A methionine on one of the target's helices lay beneath two binder side chains at once, an isoleucine and a phenylalanine. It belonged to a largely nonpolar site of helices, loops and strands on UPF0145 protein C814_00022, here paired with a 90-residue helical minibinder.

Target sequence: MLLVTTETIAGKELELLGLVKGSTIQSKNIGRDITQGLKTLVGGELKSYTDMMNQARQIATNRMIEEAQALGADAIVGVRYTSSSILQGAAEVMAYGTAAKYQ

Starting binder: SDRLRILAFWMGMVARAYENPEIKRLAIEIVRRLQDYMRRHPDPESPEVKRLVRELMKVARKVIKAIEEDAPDEELIAALREVLAVIKAN

Computed backbone of the complex, before any changes:
Amino acid sequence: MLLVTTETIAGKELELLGLVKGSTIQSKNIGRDITQGLKTLVGGELKSYTDMMNQARQIATNRMIEEAQALGADAIVGVRYTSSSILQGAAEVMAYGTAAKYQ
Amino acid sequence: SDRLRILAFWMGMVARAYENPEIKRLAIEIVRRLQDYMRRHPDPESPEVKRLVRELMKVARKVIKAIEEDAPDEELIAALREVLAVIKAN
């Protein structure tokens, strides 16, 4: 799945399939995410806040890609990442964009 | 310390995940105190910070157990109170 931050892909005509998004906070997964995150911290595999945030971005990206795949997309354009702080120590990472199919 | 920042991150997620007001209150208080502690102790290599990290990793296992086993809220509340007590002692 091609991901771009631009609204177009050179040499491709795009059919826009709609908004797709993925987040590190999804209610059905949140308990598992918390226990895995705490286990990785306690076990020492995860020592860097930067590495944790890179993993969070990858989780959000993969969830966005899954939505795009369900729509039959070839690409996602206008990809953006946002993080919002619920508290100064907690953040949601979200990926979003427009799913697109090559014409 | 990055490990304290990571713990604060996941305590914030606990506050978001649970509707129980006492769980939310305890998790938010833990985040606030961890952030205040890190502001007061900017050197992650100091012996005090390393000791706190070790103690917090021990009590965090109780939080993991309570969530993983889908234990009654009282068990998670007790685990969160232990985390808070460790932070308050420092």
């Amino acid at each position: 799945m091609l991901l771009v931050t631009t609204e177009t892909i050179a040499g491709k005509e795009l059919e826009l399939l709609g908004l797709v998004k993925g987040s590190t906070i999804q209610s059905k997964n949140i308990g598992r995410d918390i226990t895995q995150g705490l286990k990785t911290l306690v076990g020492g595999e995860l020592k860097s806040y930067t590495d944790m945030m890179n993993q969070a971005r990858q989780i959000a990206t993969n969830r966005m890609i899954e939505e795009a795949q369900a729509l039959g997309a070839d690409a996602i354009v206008g990809v953006r990442y946002t993080s919002s702080s619920i508290l100064q120590g907690a953040a949601e990472v979200m990926a979003y964009g427009t799913a697109a199919k090559y014409q | 310390s990055d490990r304290l920042r990571i713990l604060a991150f996941w305590m914030g997620m606990v506050a978001r995940a649970y509707e129980n007001p006492e769980i939310k209150r305890l998790a938010i208080e833990i985040v606030r105190r961890l952030q205040d502690y890190m502001r007061r102790h900017p050197d992650p290599e100091s012996p005090e910070v390393k000791r706190l990290v070790r103690e917090l990793m021990k009590v965090a296992r109780k939080v993991i157990k309570a969530i993983e086993e889908d234990a009654p809220d009282e068990e998670l509340i007790a685990a969160l109170r232990e985390v808070l007590a460790v932070i308050k002692a420092n």

Nothing was measured: the structures were predictions, and every outcome came from comparing computed interfaces. The binder's first helix ran across the site, its second reached the target's Gln88 loop, and its third lay beside the target's Thr35, Lys39 and Val42. Each variant was built on and compared with the incumbent, the best design up to that point.

R5H and I6A, both in the first helix, were predicted to weaken binding. His5 still lay against the target's Tyr49, as the arginine had. Ile6 had nestled among the target's Leu41, Leu46, Lys47, Ser48, Tyr49 and Met52, whereas alanine reached only Leu41. Emptying that pocket seemed the likelier cost, although the substitutions were not separated.

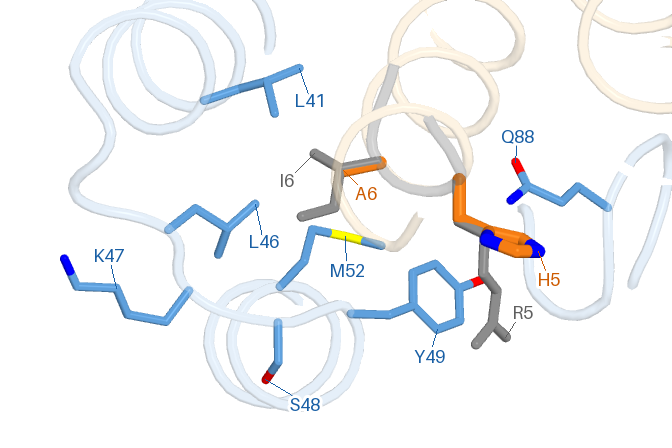
I6A and R5H near the target's Leu41, Tyr49 and Met52, with old side chains gray, new ones orange and target residues blue. Only one of the repeated predictions is pictured each time, with dashes for its possible hydrogen bonds; the text follows the consensus of the predictions, so the two can differ.

With D2E and L7I in the same helix, the binder was less likely to bind, by the model. Glu2 kept the hydrogen bond to the target's Tyr49 backbone but gave up aspartate's packing against Ser48 and Tyr49. Ile7 still touched the target's Leu41, while the binder's Arg3 lost its hydrogen bond to that residue's backbone. Either new shape may have unsettled this end of the helix.

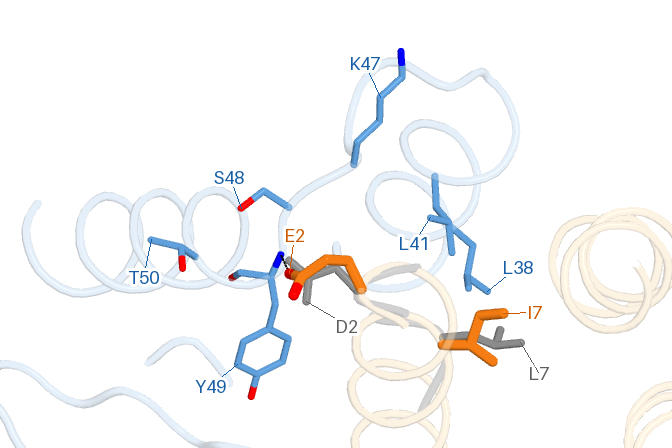
D2E and L7I beside the target's Leu41, Ser48 and Tyr49.

M57Y and A60D, in the third helix, weakened predicted binding. Tyr57 covered the target's Leu41 and Val42 as methionine had, and position 60 only grazed Val42 in either form. The binder's Phe9 and Met11 lost touch with the target's Ala90 and Leu38, respectively. A carboxylate beside a nonpolar patch could have been costly, but the contacts did not settle the cause.

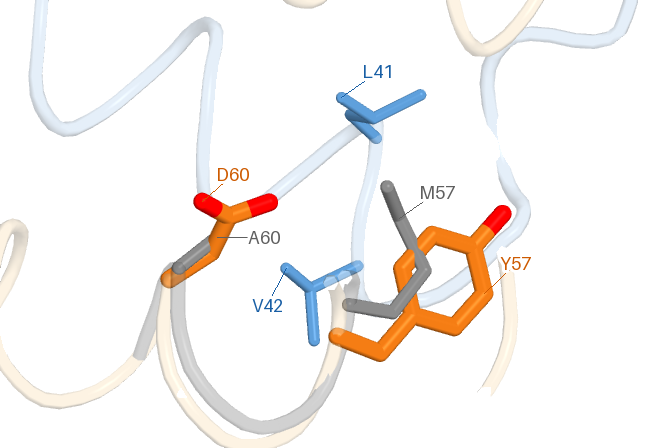
M57Y and A60D beside the target's Leu41 and Val42.

L7Y left predicted binding about the same. The tyrosine rested on the target's Leu41 just as leucine had, so this first-helix position apparently had room for a ring but nothing more to offer it. The starting design remained the incumbent.

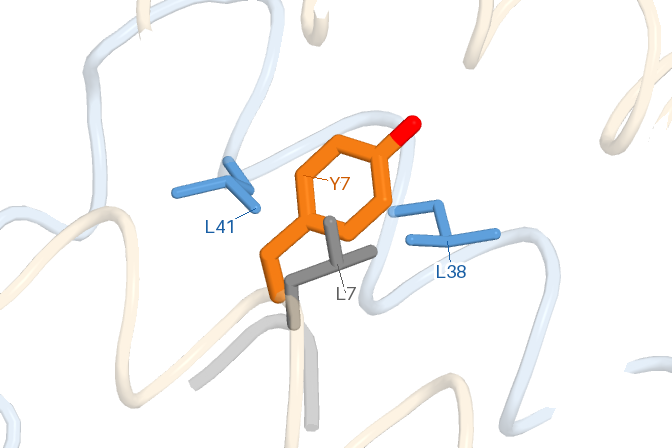
L7Y with the target's Leu38 and Leu41.

Combining F9A in the first helix with E68F in the third made the binder much less likely to bind, by the model. No reliable pose emerged, so the new contacts were unknown. Phe9 had lain on the target's Met52, Ala90 and Ala91, and Glu68 had formed a salt bridge with its Lys39. Removing a large nonpolar group and a charge pair together plausibly explained the result, without showing which mattered more.

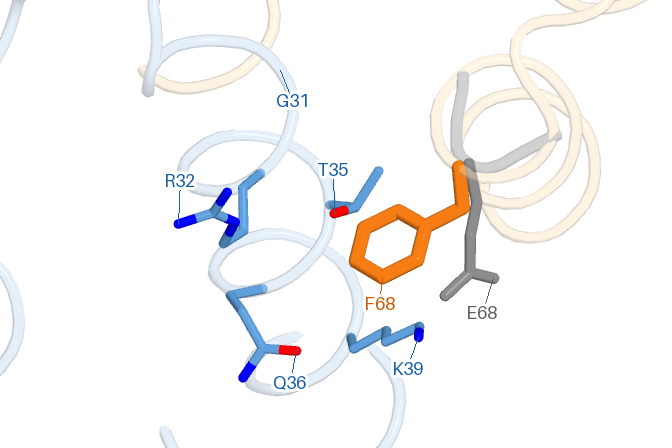
E68F near the target's Thr35 and Lys39, with the variant laid onto the earlier design's pose.

R16M, late in the first helix, made no appreciable difference to predicted binding and was not kept. Methionine met the same target residues as arginine, Ile25 and Ile86. This suggested that arginine had contributed mainly through its hydrocarbon stem.

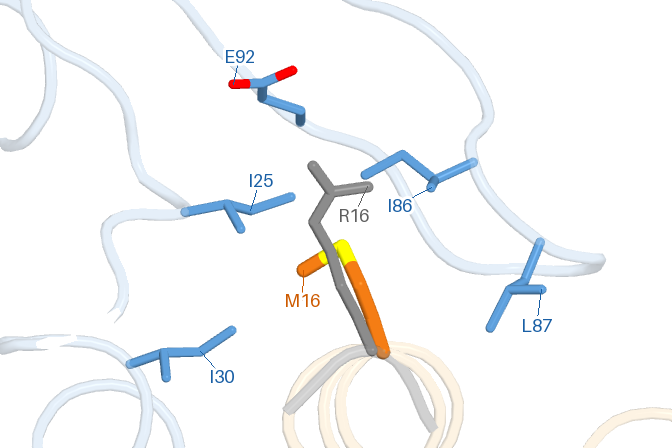
R16M near the target's Ile25 and Ile86.

R16V, paired with Q35Y in the second helix, was predicted to strengthen binding. The shorter Val16 kept the target's Ile86 but no longer reached Ile25. Tyr35 gave up glutamine's hydrogen bond to the target's Gln88 backbone and lay against both Gln88 and Gly89. A flat ring can sit close to a glycine-containing loop, which may have helped, though neither substitution was tried alone. Both entered the new incumbent.

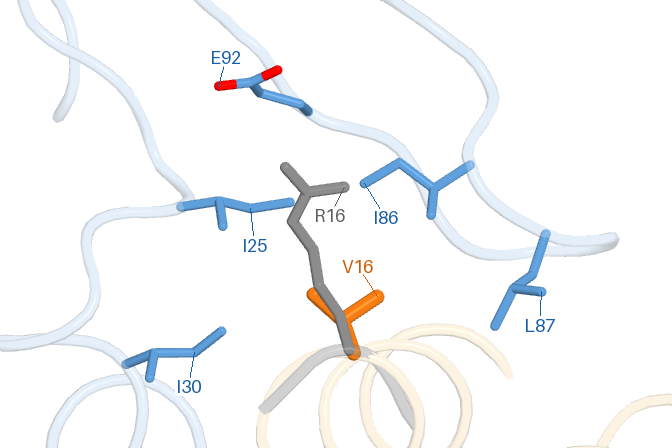
R16V near the target's Ile25 and Ile86.

By the model, F9M made the binder less likely to bind. Methionine retained the target's Met52 but missed Ala90 and Ala91, and the binder's neighboring Trp10 also lost Met52. The broad, rigid phenyl ring apparently spanned the gap between the target's helix and strand better than a flexible chain could.

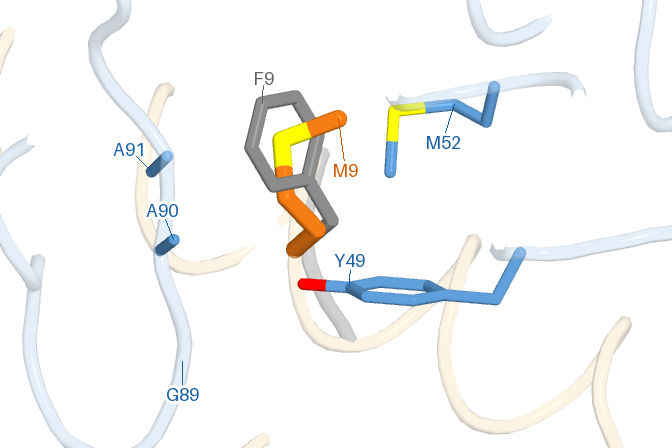
F9M with the target's Met52, Ala90 and Ala91.

Predicted binding weakened with D2E and M13Q, both in the first helix. Glu2 again kept its hydrogen bond while losing the packing on the target's Ser48 and Tyr49. Met13 had touched the target's Ile25, Ile30 and Ile34; glutamine kept only Ile34 and added a hydrogen bond to the Ala91 backbone. That polar contact seemingly did not repay the packing lost at the two positions.

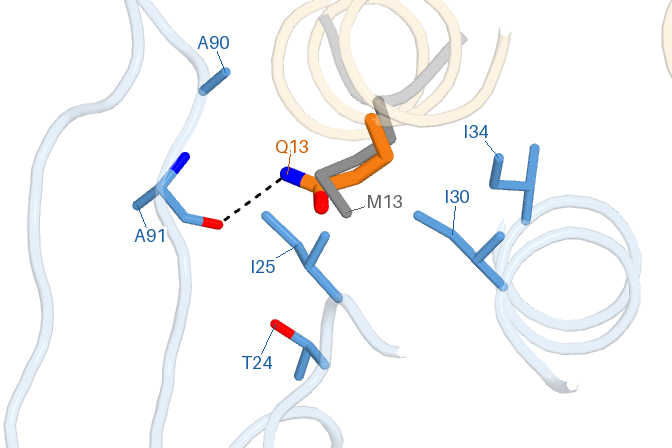
M13Q among the target's Ile25, Ile30, Ile34 and Ala91.

The variant carrying D2Q and I6Y was predicted to bind far more weakly. Gln2 left the target's Ser48 and Tyr49 to hydrogen bond with the backbone of Leu46 and Lys47. Tyr6 bonded to the backbone of Lys47 and Ser48 but lost isoleucine's packing on Leu41, Ser48 and Tyr49. The start of the helix appeared to have shifted toward the target's loop, gaining hydrogen bonds at the expense of fit.

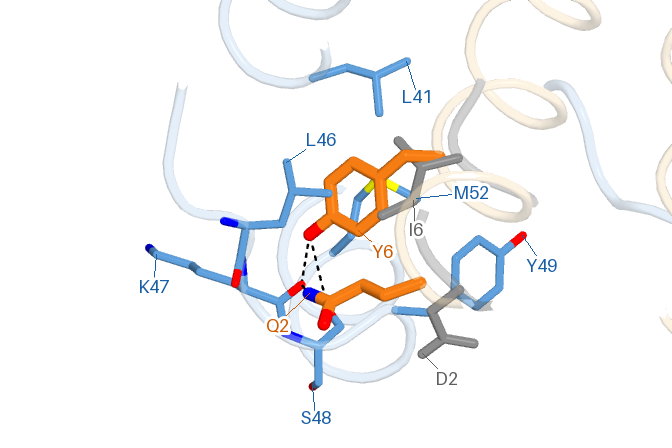
I6Y and D2Q beside the target's Leu41, Leu46, Lys47, Ser48 and Tyr49.

W10H and V16K, in the first helix, made the binder much more likely to bind, by the model. His10 kept the target's Gly37 and Leu38 while giving up tryptophan's contacts with Asp33, Ile34 and Met52. Where valine had touched only the target's Ile86, Lys16 also reached Ile25, Ser84, Ala91 and Glu92, and hydrogen bonded to Ser84. The binder's Phe9 gained the target's Met53, and its Ala15 and Ile28 gained Ile86.

Lysine offered a nonpolar stem for the isoleucines and an amine for the polar strand residues, while the smaller histidine may have let the helix settle. Their shares could not be separated, and both were carried into the new incumbent.

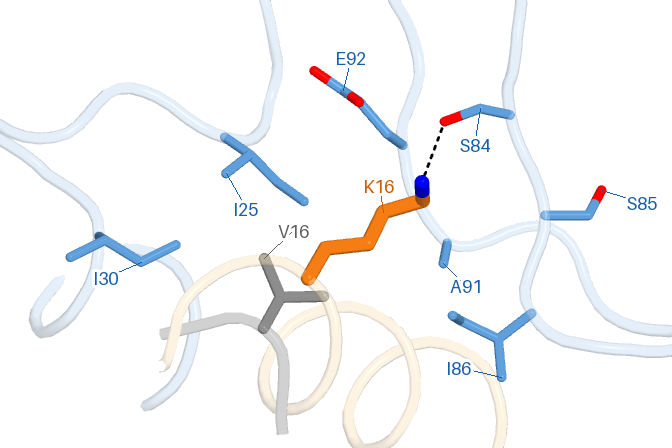
V16K with the target's Ile25, Ser84, Ile86, Ala91 and Glu92.

R3H with M13L, again in the first helix, was predicted to weaken binding. His3 still touched the target's Leu41 but lacked arginine's hydrogen bond to its backbone. Leu13 kept the target's Ile25 and Ile34 and lost Asp33, while the binder's Lys16 no longer bonded to Ser84. Both replacements had less reach, which may have accounted for the decline.

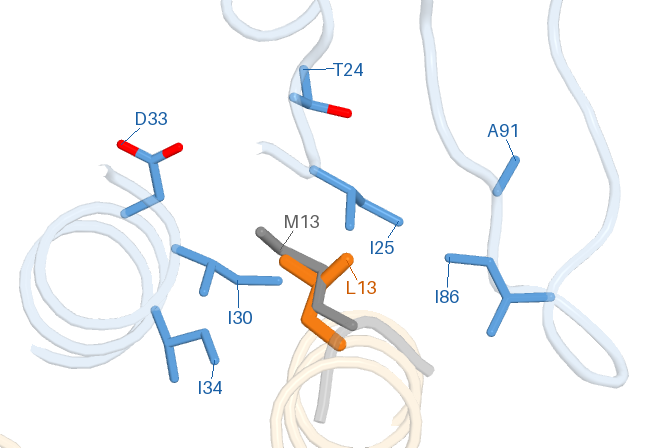
M13L near the target's Ile25, Asp33 and Ile34.

F9W left the binder less likely to bind, by the model. Tryptophan kept all of phenylalanine's target partners and added Ala56 and Glu92. Farther along the helix, however, Ala15 came away from the target's Ile86, and Lys16 stopped packing on Ser84. The larger ring may have propped the helix off the strand, so that more contact in one place meant a poorer fit overall.

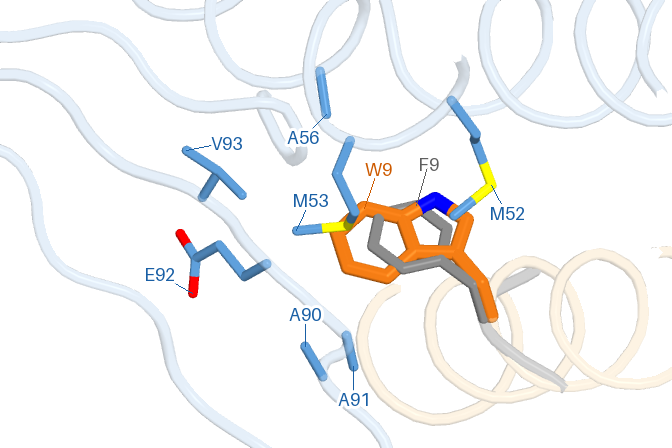
F9W with the target's Met52, Met53, Ala56, Ala90, Ala91 and Glu92.

Y18L, in the loop after the first helix, was predicted to strengthen binding and became part of the incumbent. Tyrosine had only brushed the target's Ile34, and leucine made no lasting contact with the target. The binder's Met13 also lost the target's Ile25. The contacts did not explain the gain; an effect on the binder's own packing was one possibility.

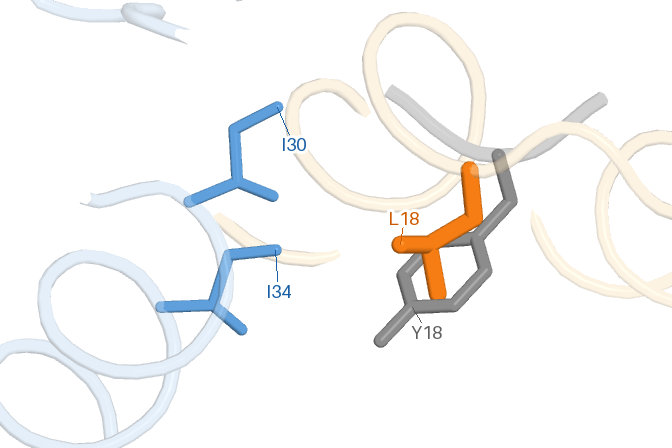
Y18L near the target's Ile30 and Ile34.

I6Y, this time alone, sharply weakened predicted binding. Tyrosine hydrogen bonded to the target's Gly37 backbone and kept Leu41, Leu46 and Met52, but abandoned Ser48 and Tyr49. The binder's Ala15 lost the target's Ile86, and Lys16 lost its bond to Ser84. Taken with the earlier alanine and tyrosine variants, this suggested a pocket sized for a branched aliphatic side chain.

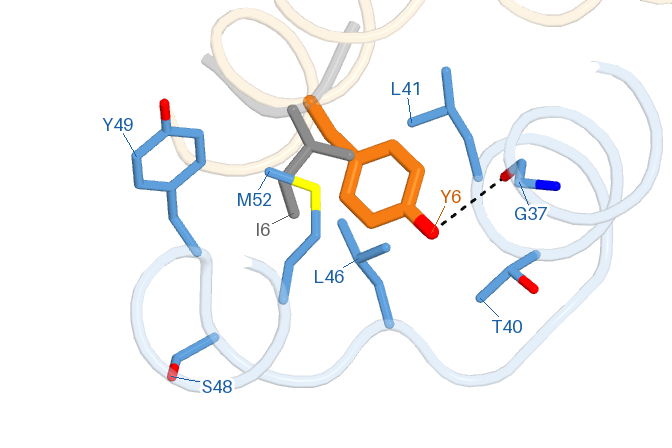
I6Y among the target's Gly37, Leu41, Leu46, Ser48, Tyr49 and Met52.

With R3F and F9I, the model rated the binder far less likely to bind. Phe3 lay on the target's Leu41 but could not replace arginine's side-chain hydrogen bond. Ile9 kept the target's Met52 and Ala90 and picked up Tyr49, losing Met53 and Ala91. The binder's Lys16 again lost its bond to Ser84. The pattern fitted a preference for phenylalanine at position 9, though R3F may have shared the cost.

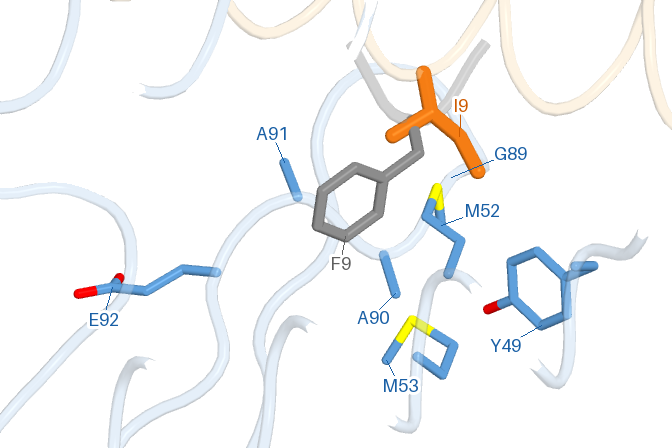
F9I with the target's Tyr49, Met52, Met53, Ala90 and Ala91.

A large drop in predicted binding followed I64K and E68K in the third helix. Lys64 kept the target's Thr35, Leu38 and Lys39 but lost isoleucine's contact with Val42. Lys68 stayed by the target's Thr35, with a backbone hydrogen bond, but glutamate's salt bridge to Lys39 was gone. Placing positive charges next to the target's own lysine probably turned attraction into repulsion.

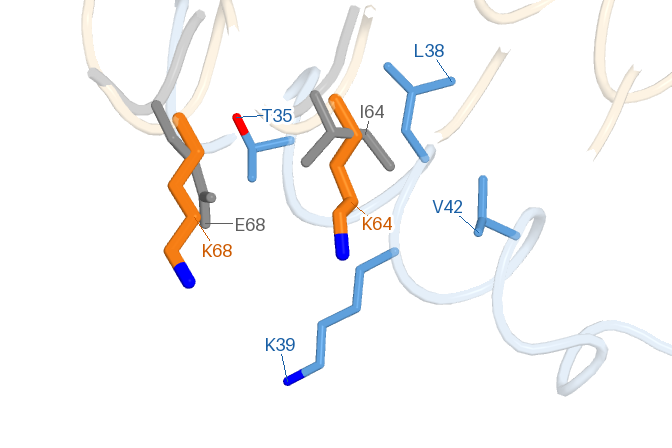
I64K and E68K beside the target's Thr35, Leu38, Lys39 and Val42.

A8T and M13L, in the first helix, were predicted to weaken binding greatly. Position 8 had no persistent target contact as either residue. Leu13 kept the target's Ile34 and exchanged Asp33 for Ile25, while the binder's Ala15 and Ile28 both lost Ile86. These modest changes did not fully explain so large an effect. Threonine, which suits helices less well than alanine, may have contributed.

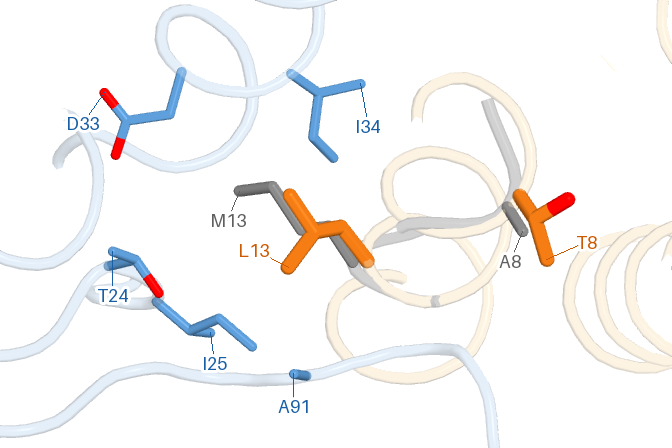
M13L and A8T with the target's Ile25, Asp33 and Ile34.

The best design overall was the incumbent established by Y18L, which differed from the start by W10H, R16K, Y18L and Q35Y. It had a confidently modelled interface and was much more likely to bind than the starting design, by the model.

Final binder: SDRLRILAFHMGMVAKALENPEIKRLAIEIVRRLYDYMRRHPDPESPEVKRLVRELMKVARKVIKAIEEDAPDEELIAALREVLAVIKAN

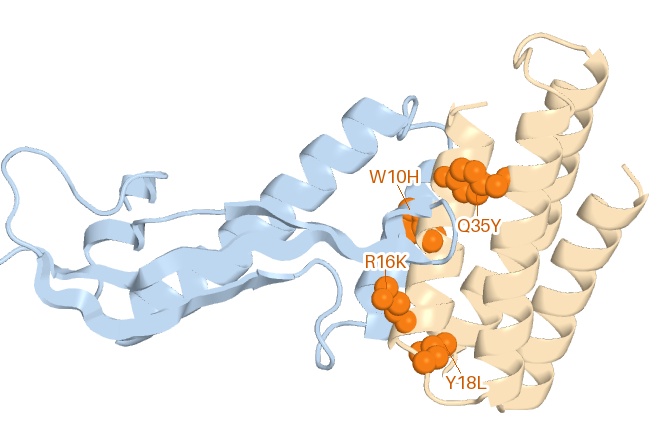
The whole final complex, with the target pale blue, the binder pale orange and the side chains that differ from the start as orange spheres.

The predictions favored a first helix with closely sized nonpolar anchors on either side of the target's Met52: isoleucine at binder position 6, toward Leu41 and Tyr49, and phenylalanine at position 9, toward Ala90 and Ala91. They also favored Lys16 reaching the target's Ser84 and Ile86, together with the compact His10, as well as Tyr35 against the Gln88 loop and leucine at position 18. On the evidence of paired substitutions only, they supported keeping the binder's Asp2 and Arg3 for their hydrogen bonds to the target's backbone, Met13 over the target's Ile34, and a nonpolar Ile64 with an acidic Glu68 beside the target's Lys39. Position 7 tolerated a ring without benefit. The predictions argued against shrinking or enlarging either anchor, trading nonpolar packing for new hydrogen bonds, and bringing positive charge up to the target's Lys39.